# Fitting a minibinder to the helices of a DUF6285 protein

A tryptophan on one of the target's helices was the landmark of this site, with several side chains of the starting binder gathered around it. The target was a DUF6285 domain-containing protein from Hyphomicrobiales, possibly a single domain of it, and the design was a 94-residue minibinder. Every structure and binding effect described here was computed, not measured.

Target sequence: MQDQPAAKDLVLAVREFLENVAMPKLEGHDAFHARVAANALAIVERELVIGPDSNAEEAARLRSLLGEDGSLHDLNVKLCDAISEGRMTLDTQGLADHLWLTTLTKLAIDQPRYAAYRRAKDTIAELDA

Starting binder: SRKRELLEMSAQLFLRQAIIQLLLRNPEDENVEEKAEEVEEEFEEILDIEDEEEFEEKLEELFEKYEGSDNEFIRGVADNFYQHNAIFQLYKFN

Modelled complex:
Amino acid sequence: MQDQPAAKDLVLAVREFLENVAMPKLEGHDAFHARVAANALAIVERELVIGPDSNAEEAARLRSLLGEDGSLHDLNVKLCDAISEGRMTLDTQGLADHLWLTTLTKLAIDQPRYAAYRRAKDTIAELDA
Amino acid sequence: SRKRELLEMSAQLFLRQAIIQLLLRNPEDENVEEKAEEVEEEFEEILDIEDEEEFEEKLEELFEKYEGSDNEFIRGVADNFYQHNAIFQLYKFN
Repeated sequence: MQDQPAAKDLVLAVREFLENVAMPKLEGHDAFHARVAANALAIVERELVIGPDSNAEEAARLRSLLGEDGSLHDLNVKLCDAISEGRMTLDTQGLADHLWLTTLTKLAIDQPRYAAYRRAKDTIAELDA
Repeated sequence: SRKRELLEMSAQLFLRQAIIQLLLRNPEDENVEEKAEEVEEEFEEILDIEDEEEFEEKLEELFEKYEGSDNEFIRGVADNFYQHNAIFQLYKFN
């Protein structure tokens, strides 16, 4: 366990410095790159919050789909092999839902304002109901 | 279709990661900024394609182009997209 402050608190502090202190003093090219950096930090913040639980849920779905255990990485390699070898398709029970949930979680971390993601969130909410 | 939406969202994830890497690792290179804009524009044009088969074909052509790119970060994104992307495997085999 890391000492305090927690990693997410450090990342937030740096992003807020960029957005509130540094970026207002920058123009053009430099302001653009500072925005890119702040956005990358926001991605890291969301990954630190969302990632632990979503990775566990992803692994649980993969274990169910594959009938095997392993690290999340190994499970994803096996999933890709199963698909590429034709053992799984979009008609395989549970595969499409797994891919939807995995992809939507990645977008929740990376691009929560992306239009296709926001529409797809409504689809996931309907499935959970 | 669900396959179309999965491919679109997966490609968006990988392309944005490439653009972030290009820009952050080359902060004072204006040619990299232009390249990043070109990548975004190319993908946006593909997003307007309504026919699922044409969309899939153009997306594959785009990533094949990136595999051949002179820019190592763009090539790296294309390689990473193919290595461990279950959605891309579905595109190739379903």

Each round mutated the best design so far, called the reference. Mutations always refer to the binder, and three-letter names denote target residues unless marked as the binder's.

## The contacts of helices 1 and 5

Round 1 changed asparagine 85 to tyrosine and isoleucine 87 to histidine. The asparagine had grazed Cys80, and the isoleucine had rested on Leu99. With these mutations in the reference, predicted binding declined. Both replacements kept those contacts, but binder Gln89 lost Cys80. A polar histidine may have suited the leucine poorly, though neither mutation was tested alone.

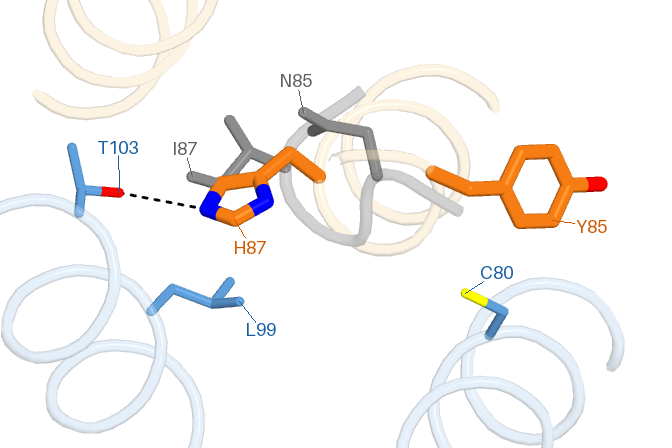
Isoleucine 87 to histidine and asparagine 85 to tyrosine, with old side chains gray, new ones orange, and target Cys80, Leu99 and Thr103 blue. In every panel, a dashed line is a polar contact in that particular model; the text goes by what most predictions agree on, which may be fewer bonds.

Round 2 changed arginine 16 to isoleucine and asparagine 85 to valine. The arginine had hydrogen-bonded to the Asp110 backbone and leaned on Gln111. The variant was modelled as about equally effective. Isoleucine kept only Gln111, and valine made no lasting contact. Binder Tyr82 newly reached Val77 and Cys80, perhaps compensating.

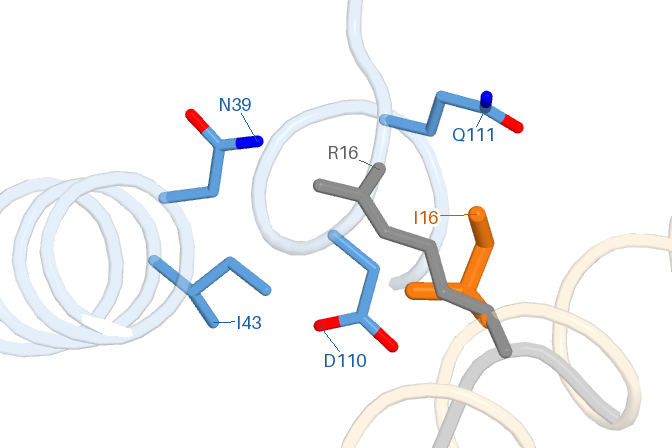
Arginine 16 to isoleucine, with target Asp110 and Gln111.

Round 3 changed glutamate 8 to aspartate, leucine 90 to arginine and phenylalanine 93 to leucine. The glutamate had hydrogen-bonded to Tyr114, the leucine had touched Ile83, Thr89 and Leu90, and the phenylalanine had met Ser84. Predicted affinity stayed roughly level. Those contacts faded or vanished, suggesting that they contributed little.

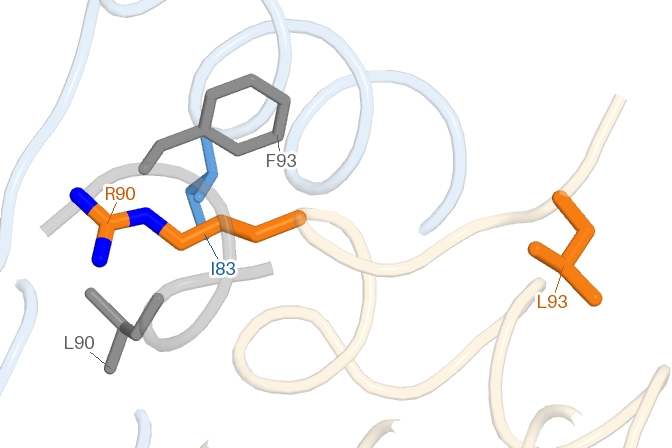
Leucine 90 to arginine and phenylalanine 93 to leucine near target Ile83, with the old binder overlaid on the new pose.

Round 4 changed leucine 6 to tyrosine, glutamine 12 to methionine and leucine 23 to arginine. Binder Leu6 had lain against Trp100, binder Gln12 against Gln111 and Tyr114, and binder Leu23 against Phe32, His33 and Val36. Predicted binding fell sharply, and no reliable pose emerged. Crowding at the tryptophan, loss of the glutamine's hydrogen bond to Gln111, or charge on a largely nonpolar patch could each have been responsible.

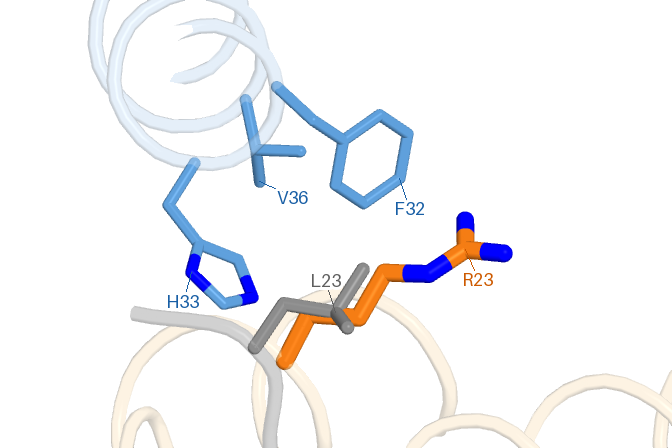
Leucine 23 to arginine, with target Phe32, His33 and Val36.

Round 5 changed glutamate 33 to valine and leucine 90 to tyrosine. The glutamate, on helix 2, had hydrogen-bonded to His29 and His33, while the leucine lay by Ile83. The variant was predicted to bind about as well as the reference. Valine retained only a contact with Phe32, and tyrosine kept the leucine's partners, so the histidine bonds appeared dispensable.

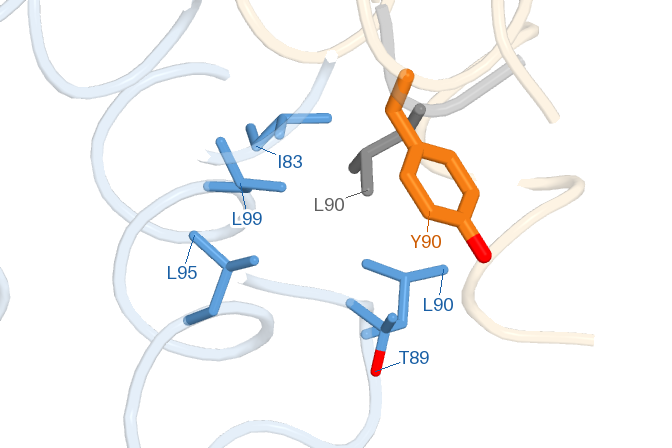
Leucine 90 to tyrosine, with target Ile83, Thr89 and Leu90.

## Around Trp100 and Gln111

Round 6 changed leucine 6 to alanine, leucine 47 to serine and asparagine 85 to tyrosine. The first had pressed on Trp100, while the others had brushed Tyr114 and Cys80, respectively. Computed affinity dropped steeply, and the binder could not be placed with confidence. Alanine may have been too short to cover the tryptophan, though the other mutations could also have hurt.

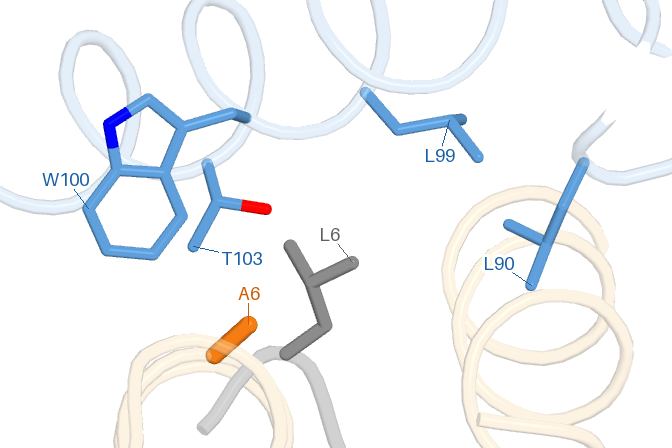
Leucine 6 to alanine, with target Leu99 and Trp100.

Round 7 changed methionine 9 to tryptophan and asparagine 94 to methionine. Binder Met9 had nestled among Trp100, Thr103, Leu104, Leu107 and Ala116, and the terminal asparagine had touched Thr89. Predicted binding held about steady. The new tryptophan kept those neighbours and added Ala120, while position 94 lost contact. This hydrophobic surface apparently accepted extra bulk without an evident reward.

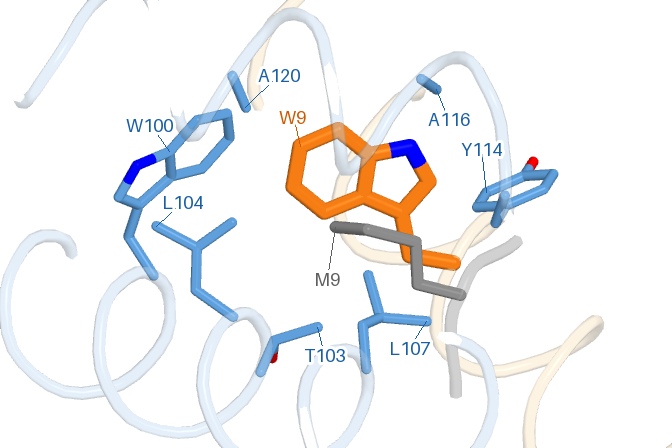
Methionine 9 to tryptophan, with target Trp100, Leu104, Leu107 and Ala120.

Round 8 changed glutamine 12 to glutamate, arginine 16 to glutamine and glutamine 89 to methionine. The first two had hydrogen-bonded to Gln111 and Asp110, respectively, and the third had met Cys80 and Ile83. The variant was a comparable binder in the prediction. Glutamate kept Tyr114, methionine kept Ile83, and the new binder Gln16 bonded to Gln111, possibly replacing the bond lost at position 12.

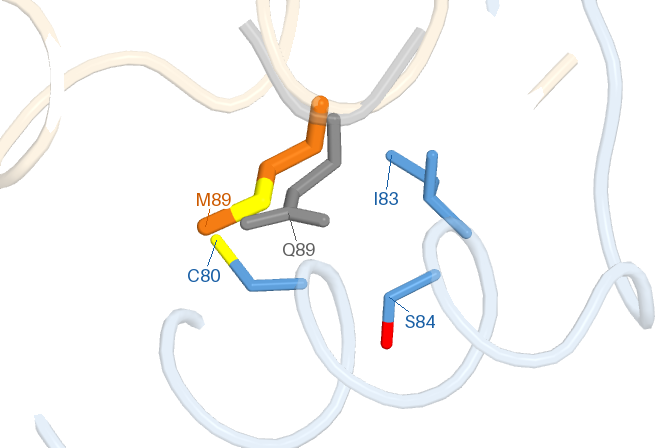
Glutamine 89 to methionine, with target Cys80, Ile83 and Ser84.

## The aromatic rings of Phe32 and Tyr114

Round 9 changed leucine 23 to phenylalanine and aspartate 79 to glutamate. The leucine had sat against Phe32, His33 and Val36, whereas the aspartate, on helix 4, had no regular target partner. Predicted affinity rose, and this became the reference. Phenylalanine kept the same neighbours and the backbone hydrogen bond to His33. Its ring plausibly suited this aromatic patch, although an indirect effect of the glutamate, still out of contact, could not be excluded.

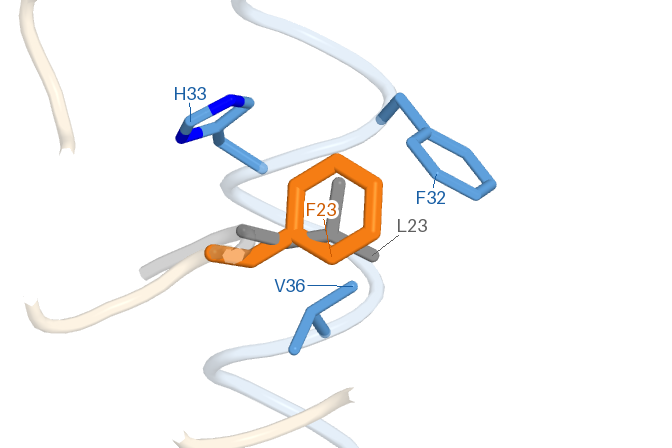
Leucine 23 to phenylalanine, with target Phe32, His33 and Val36.

Round 10 changed glutamate 8 to arginine, glycine 76 to alanine and tyrosine 91 to leucine. Only the glutamate had reached the target, by now just skimming Tyr114. Predicted binding improved, and all three mutations were carried forward. Arginine hydrogen-bonded to Tyr114 despite the nearby positive charge of Arg119, and binder Met9 regained Ala116. The new bond may have helped, as may alanine's ability to steady helix 4.

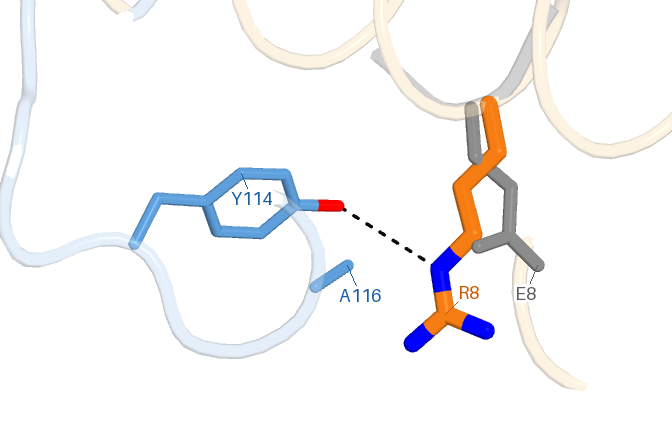
Glutamate 8 to arginine, with target Tyr114 and Ala116.

## Near Asp110, Cys80 and Tyr114

Round 11 changed glutamine 12 to glutamate, arginine 16 to proline and glutamine 89 to glutamate. Their respective partners had included Gln111, Asp110 and Cys80. The variant was modelled as a far weaker binder. The hydrogen bonds to Gln111 and Asp110 disappeared, while position 89 kept its contacts. Proline, which disrupts helices, was the leading suspect, since isoleucine and glutamine had been tolerated there.

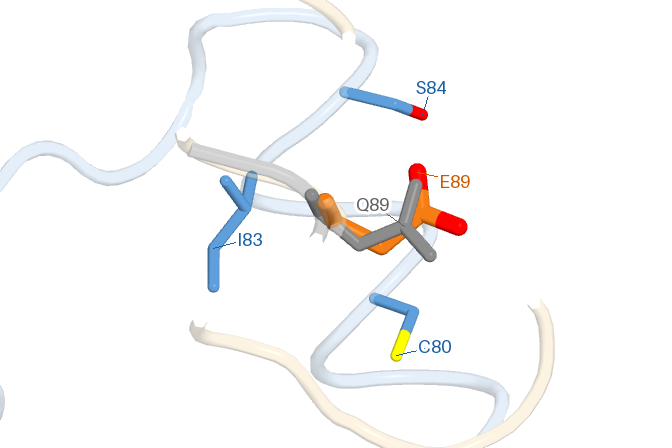
Glutamine 89 to glutamate, with target Cys80, Ile83 and Ser84.

Round 12 changed leucine 24 to isoleucine, glutamine 83 to leucine and alanine 86 to leucine. The original leucine had touched Val36 and Ala37, the glutamine had grazed Cys80, and the alanine had rested on Leu79. A large loss of affinity was predicted. Positions 24 and 83 made only glancing contacts, position 86 shifted to Cys80, and binder Arg16 lost Asp110. Added bulk or altered branching may have nudged the binder out of register.

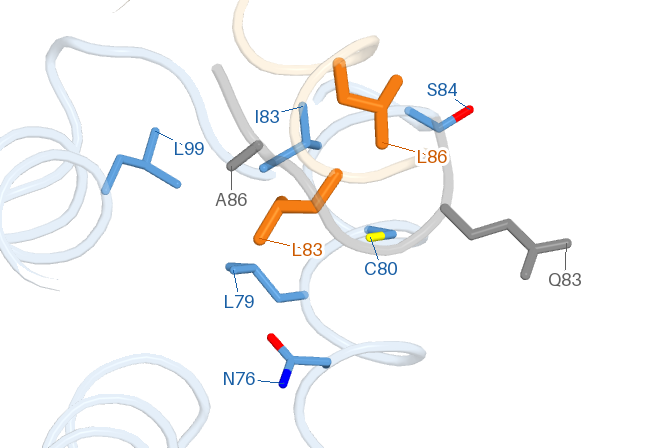
Alanine 86 to leucine and glutamine 83 to leucine near target Leu79 and Cys80, with the old binder overlaid on the new pose.

Round 13 changed leucine 47 to glutamate and asparagine 80 to phenylalanine, on helices 2 and 4. Neither original had consistently touched the target. Predicted binding declined. Glutamate gained a hydrogen bond to Tyr114 and phenylalanine stayed out of contact, which did not explain the decline.

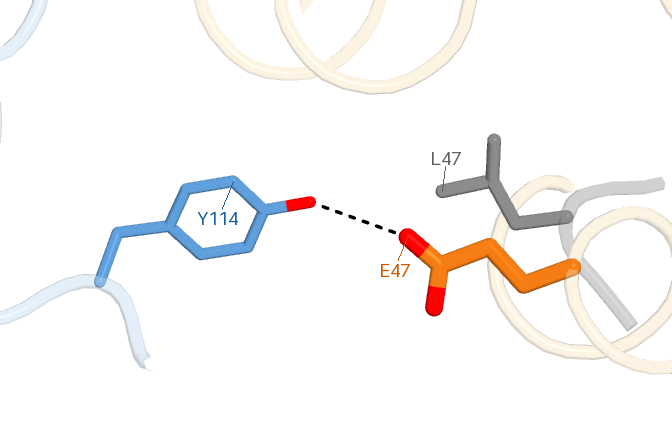
Leucine 47 to glutamate, with target Tyr114.

## Helix 1 and its neighbours

Round 14 changed methionine 9 to glutamate, arginine 16 to proline and phenylalanine 23 to glutamine. These had engaged the Trp100 surface, Asp110 and the His33 patch, respectively. The variant was predicted to bind far more weakly. Glutamate retained only Trp100, proline lost Asp110, and glutamine lost His33. Charge on a hydrophobic surface and proline within a helix were both plausible causes.

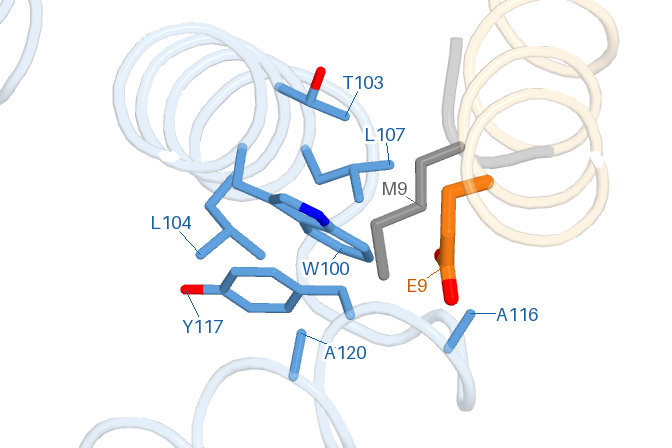
Methionine 9 to glutamate, with target Trp100, Thr103, Leu104 and Leu107.

Round 15 changed leucine 6 to glutamate, proline 27 to serine and glutamate 33 to valine. The leucine had contacted Leu99 and Trp100, while the others had skimmed the His29 region. Computed affinity fell heavily, leaving no dependable pose. Because the valine had been tolerated earlier, suspicion fell on the charge beside Trp100, or on a loosened loop at position 27.

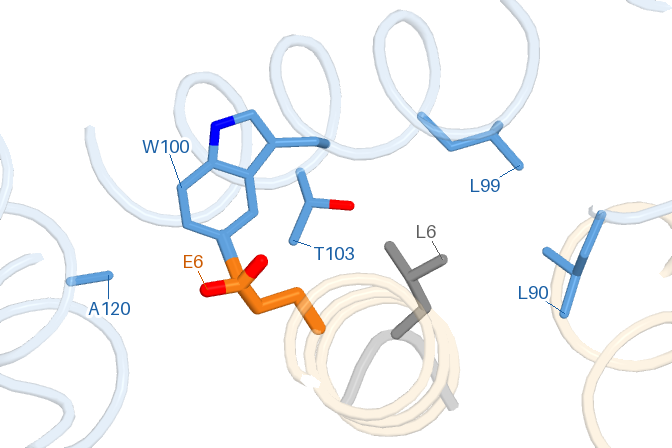
Leucine 6 to glutamate, with target Leu99 and Trp100.

Round 16 changed isoleucine 20 to threonine, glutamate 33 to lysine and isoleucine 87 to tyrosine. The first had brushed Val36 and Ile43, the second His29 and Phe32, and the third had leaned on Leu99. Predicted binding weakened. Threonine lost contact, lysine met Phe32, tyrosine kept Leu99, and binder Arg16 released Asp110. Either isoleucine may have supplied a fit that its more polar replacement lacked.

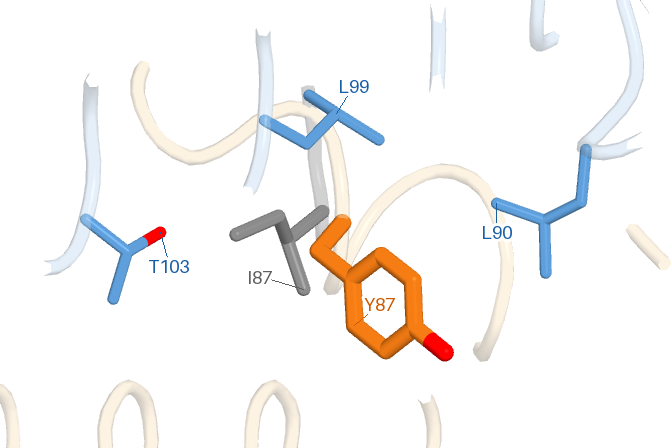
Isoleucine 87 to tyrosine, with target Leu90, Leu99 and Thr103.

Round 17 changed arginine 2 to tyrosine, glutamine 12 to leucine and leucine 90 to asparagine. The arginine had grazed Ala96, the glutamine had hydrogen-bonded to Gln111, and the leucine had touched the target's Leu90. The variant was a much weaker binder in the prediction, with no trustworthy pose. As in round 4, position 12 had become nonpolar, a suggestive but unproven link.

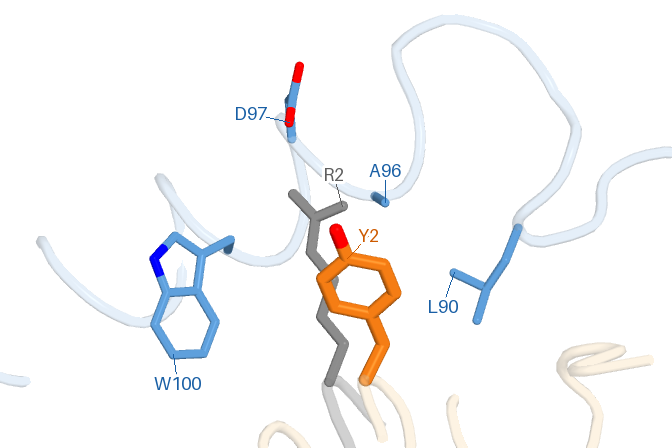
Arginine 2 to tyrosine, with target Ala96, Asp97 and Trp100.

Round 18 changed valine 39 to leucine, leucine 47 to glutamate and asparagine 80 to phenylalanine. None of the originals had held a lasting target contact. Predicted affinity rose, and the variant became the reference. Glutamate only brushed Tyr114, and the other two stayed off the target. The sole difference from round 13 was leucine at position 39, which therefore turned a predicted loss into a gain, perhaps by improving the binder's own packing around helix 2.

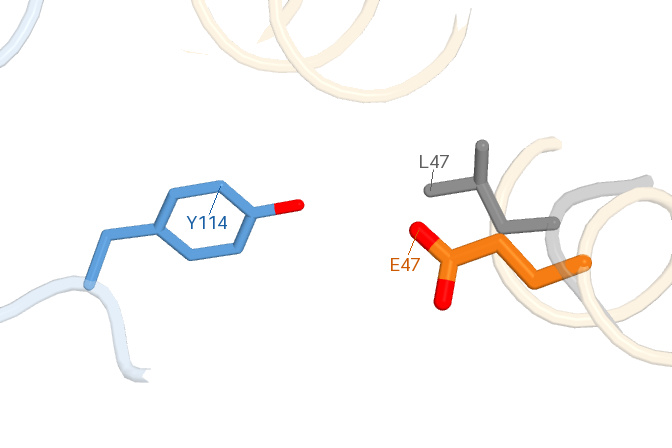
Leucine 47 to glutamate, with target Tyr114.

## The whole interface

The round 18 design was the best overall and was predicted to bind far better than the start, with a confidently modelled interface. It carried the mutations of rounds 9, 10 and 18.

Final binder: SRKRELLRMSAQLFLRQAIIQLFLRNPEDENVEEKAEELEEEFEEIEDIEDEEEFEEKLEELFEKYEGSDNEFIRAVAEFFYQHNAIFQLLKFN

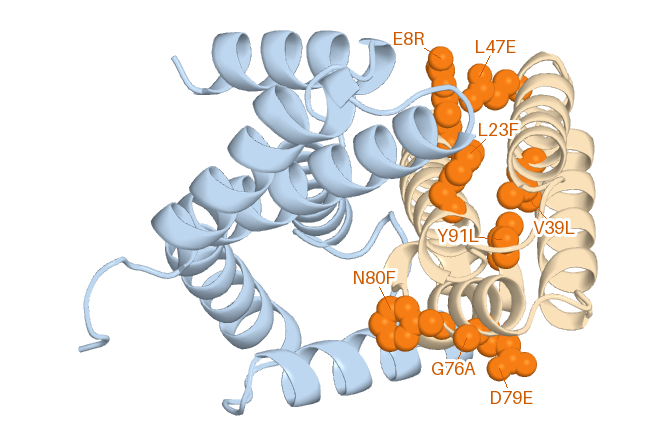
The final complex, with the target pale blue, the binder pale orange and side chains that differ from the start as orange spheres.

The predictions favored an interface carried mainly by helix 1: leucine at binder position 6 against Trp100, a large hydrophobic residue at 9, a polar one at 12 near Gln111, and phenylalanine at 23 beside Phe32 and His33. On helix 5, they favored keeping alanine at 86 and isoleucine at 87, while positions 90, 93 and 94 were more forgiving. Arginine at 8 and, away from the target, leucine at 39 accompanied gains.

They disfavored proline at 16, charge at 6, 9 or 23, nonpolar residues at 12, and extra bulk at 86. Because mutations came in groups, each of these warnings remained an inference.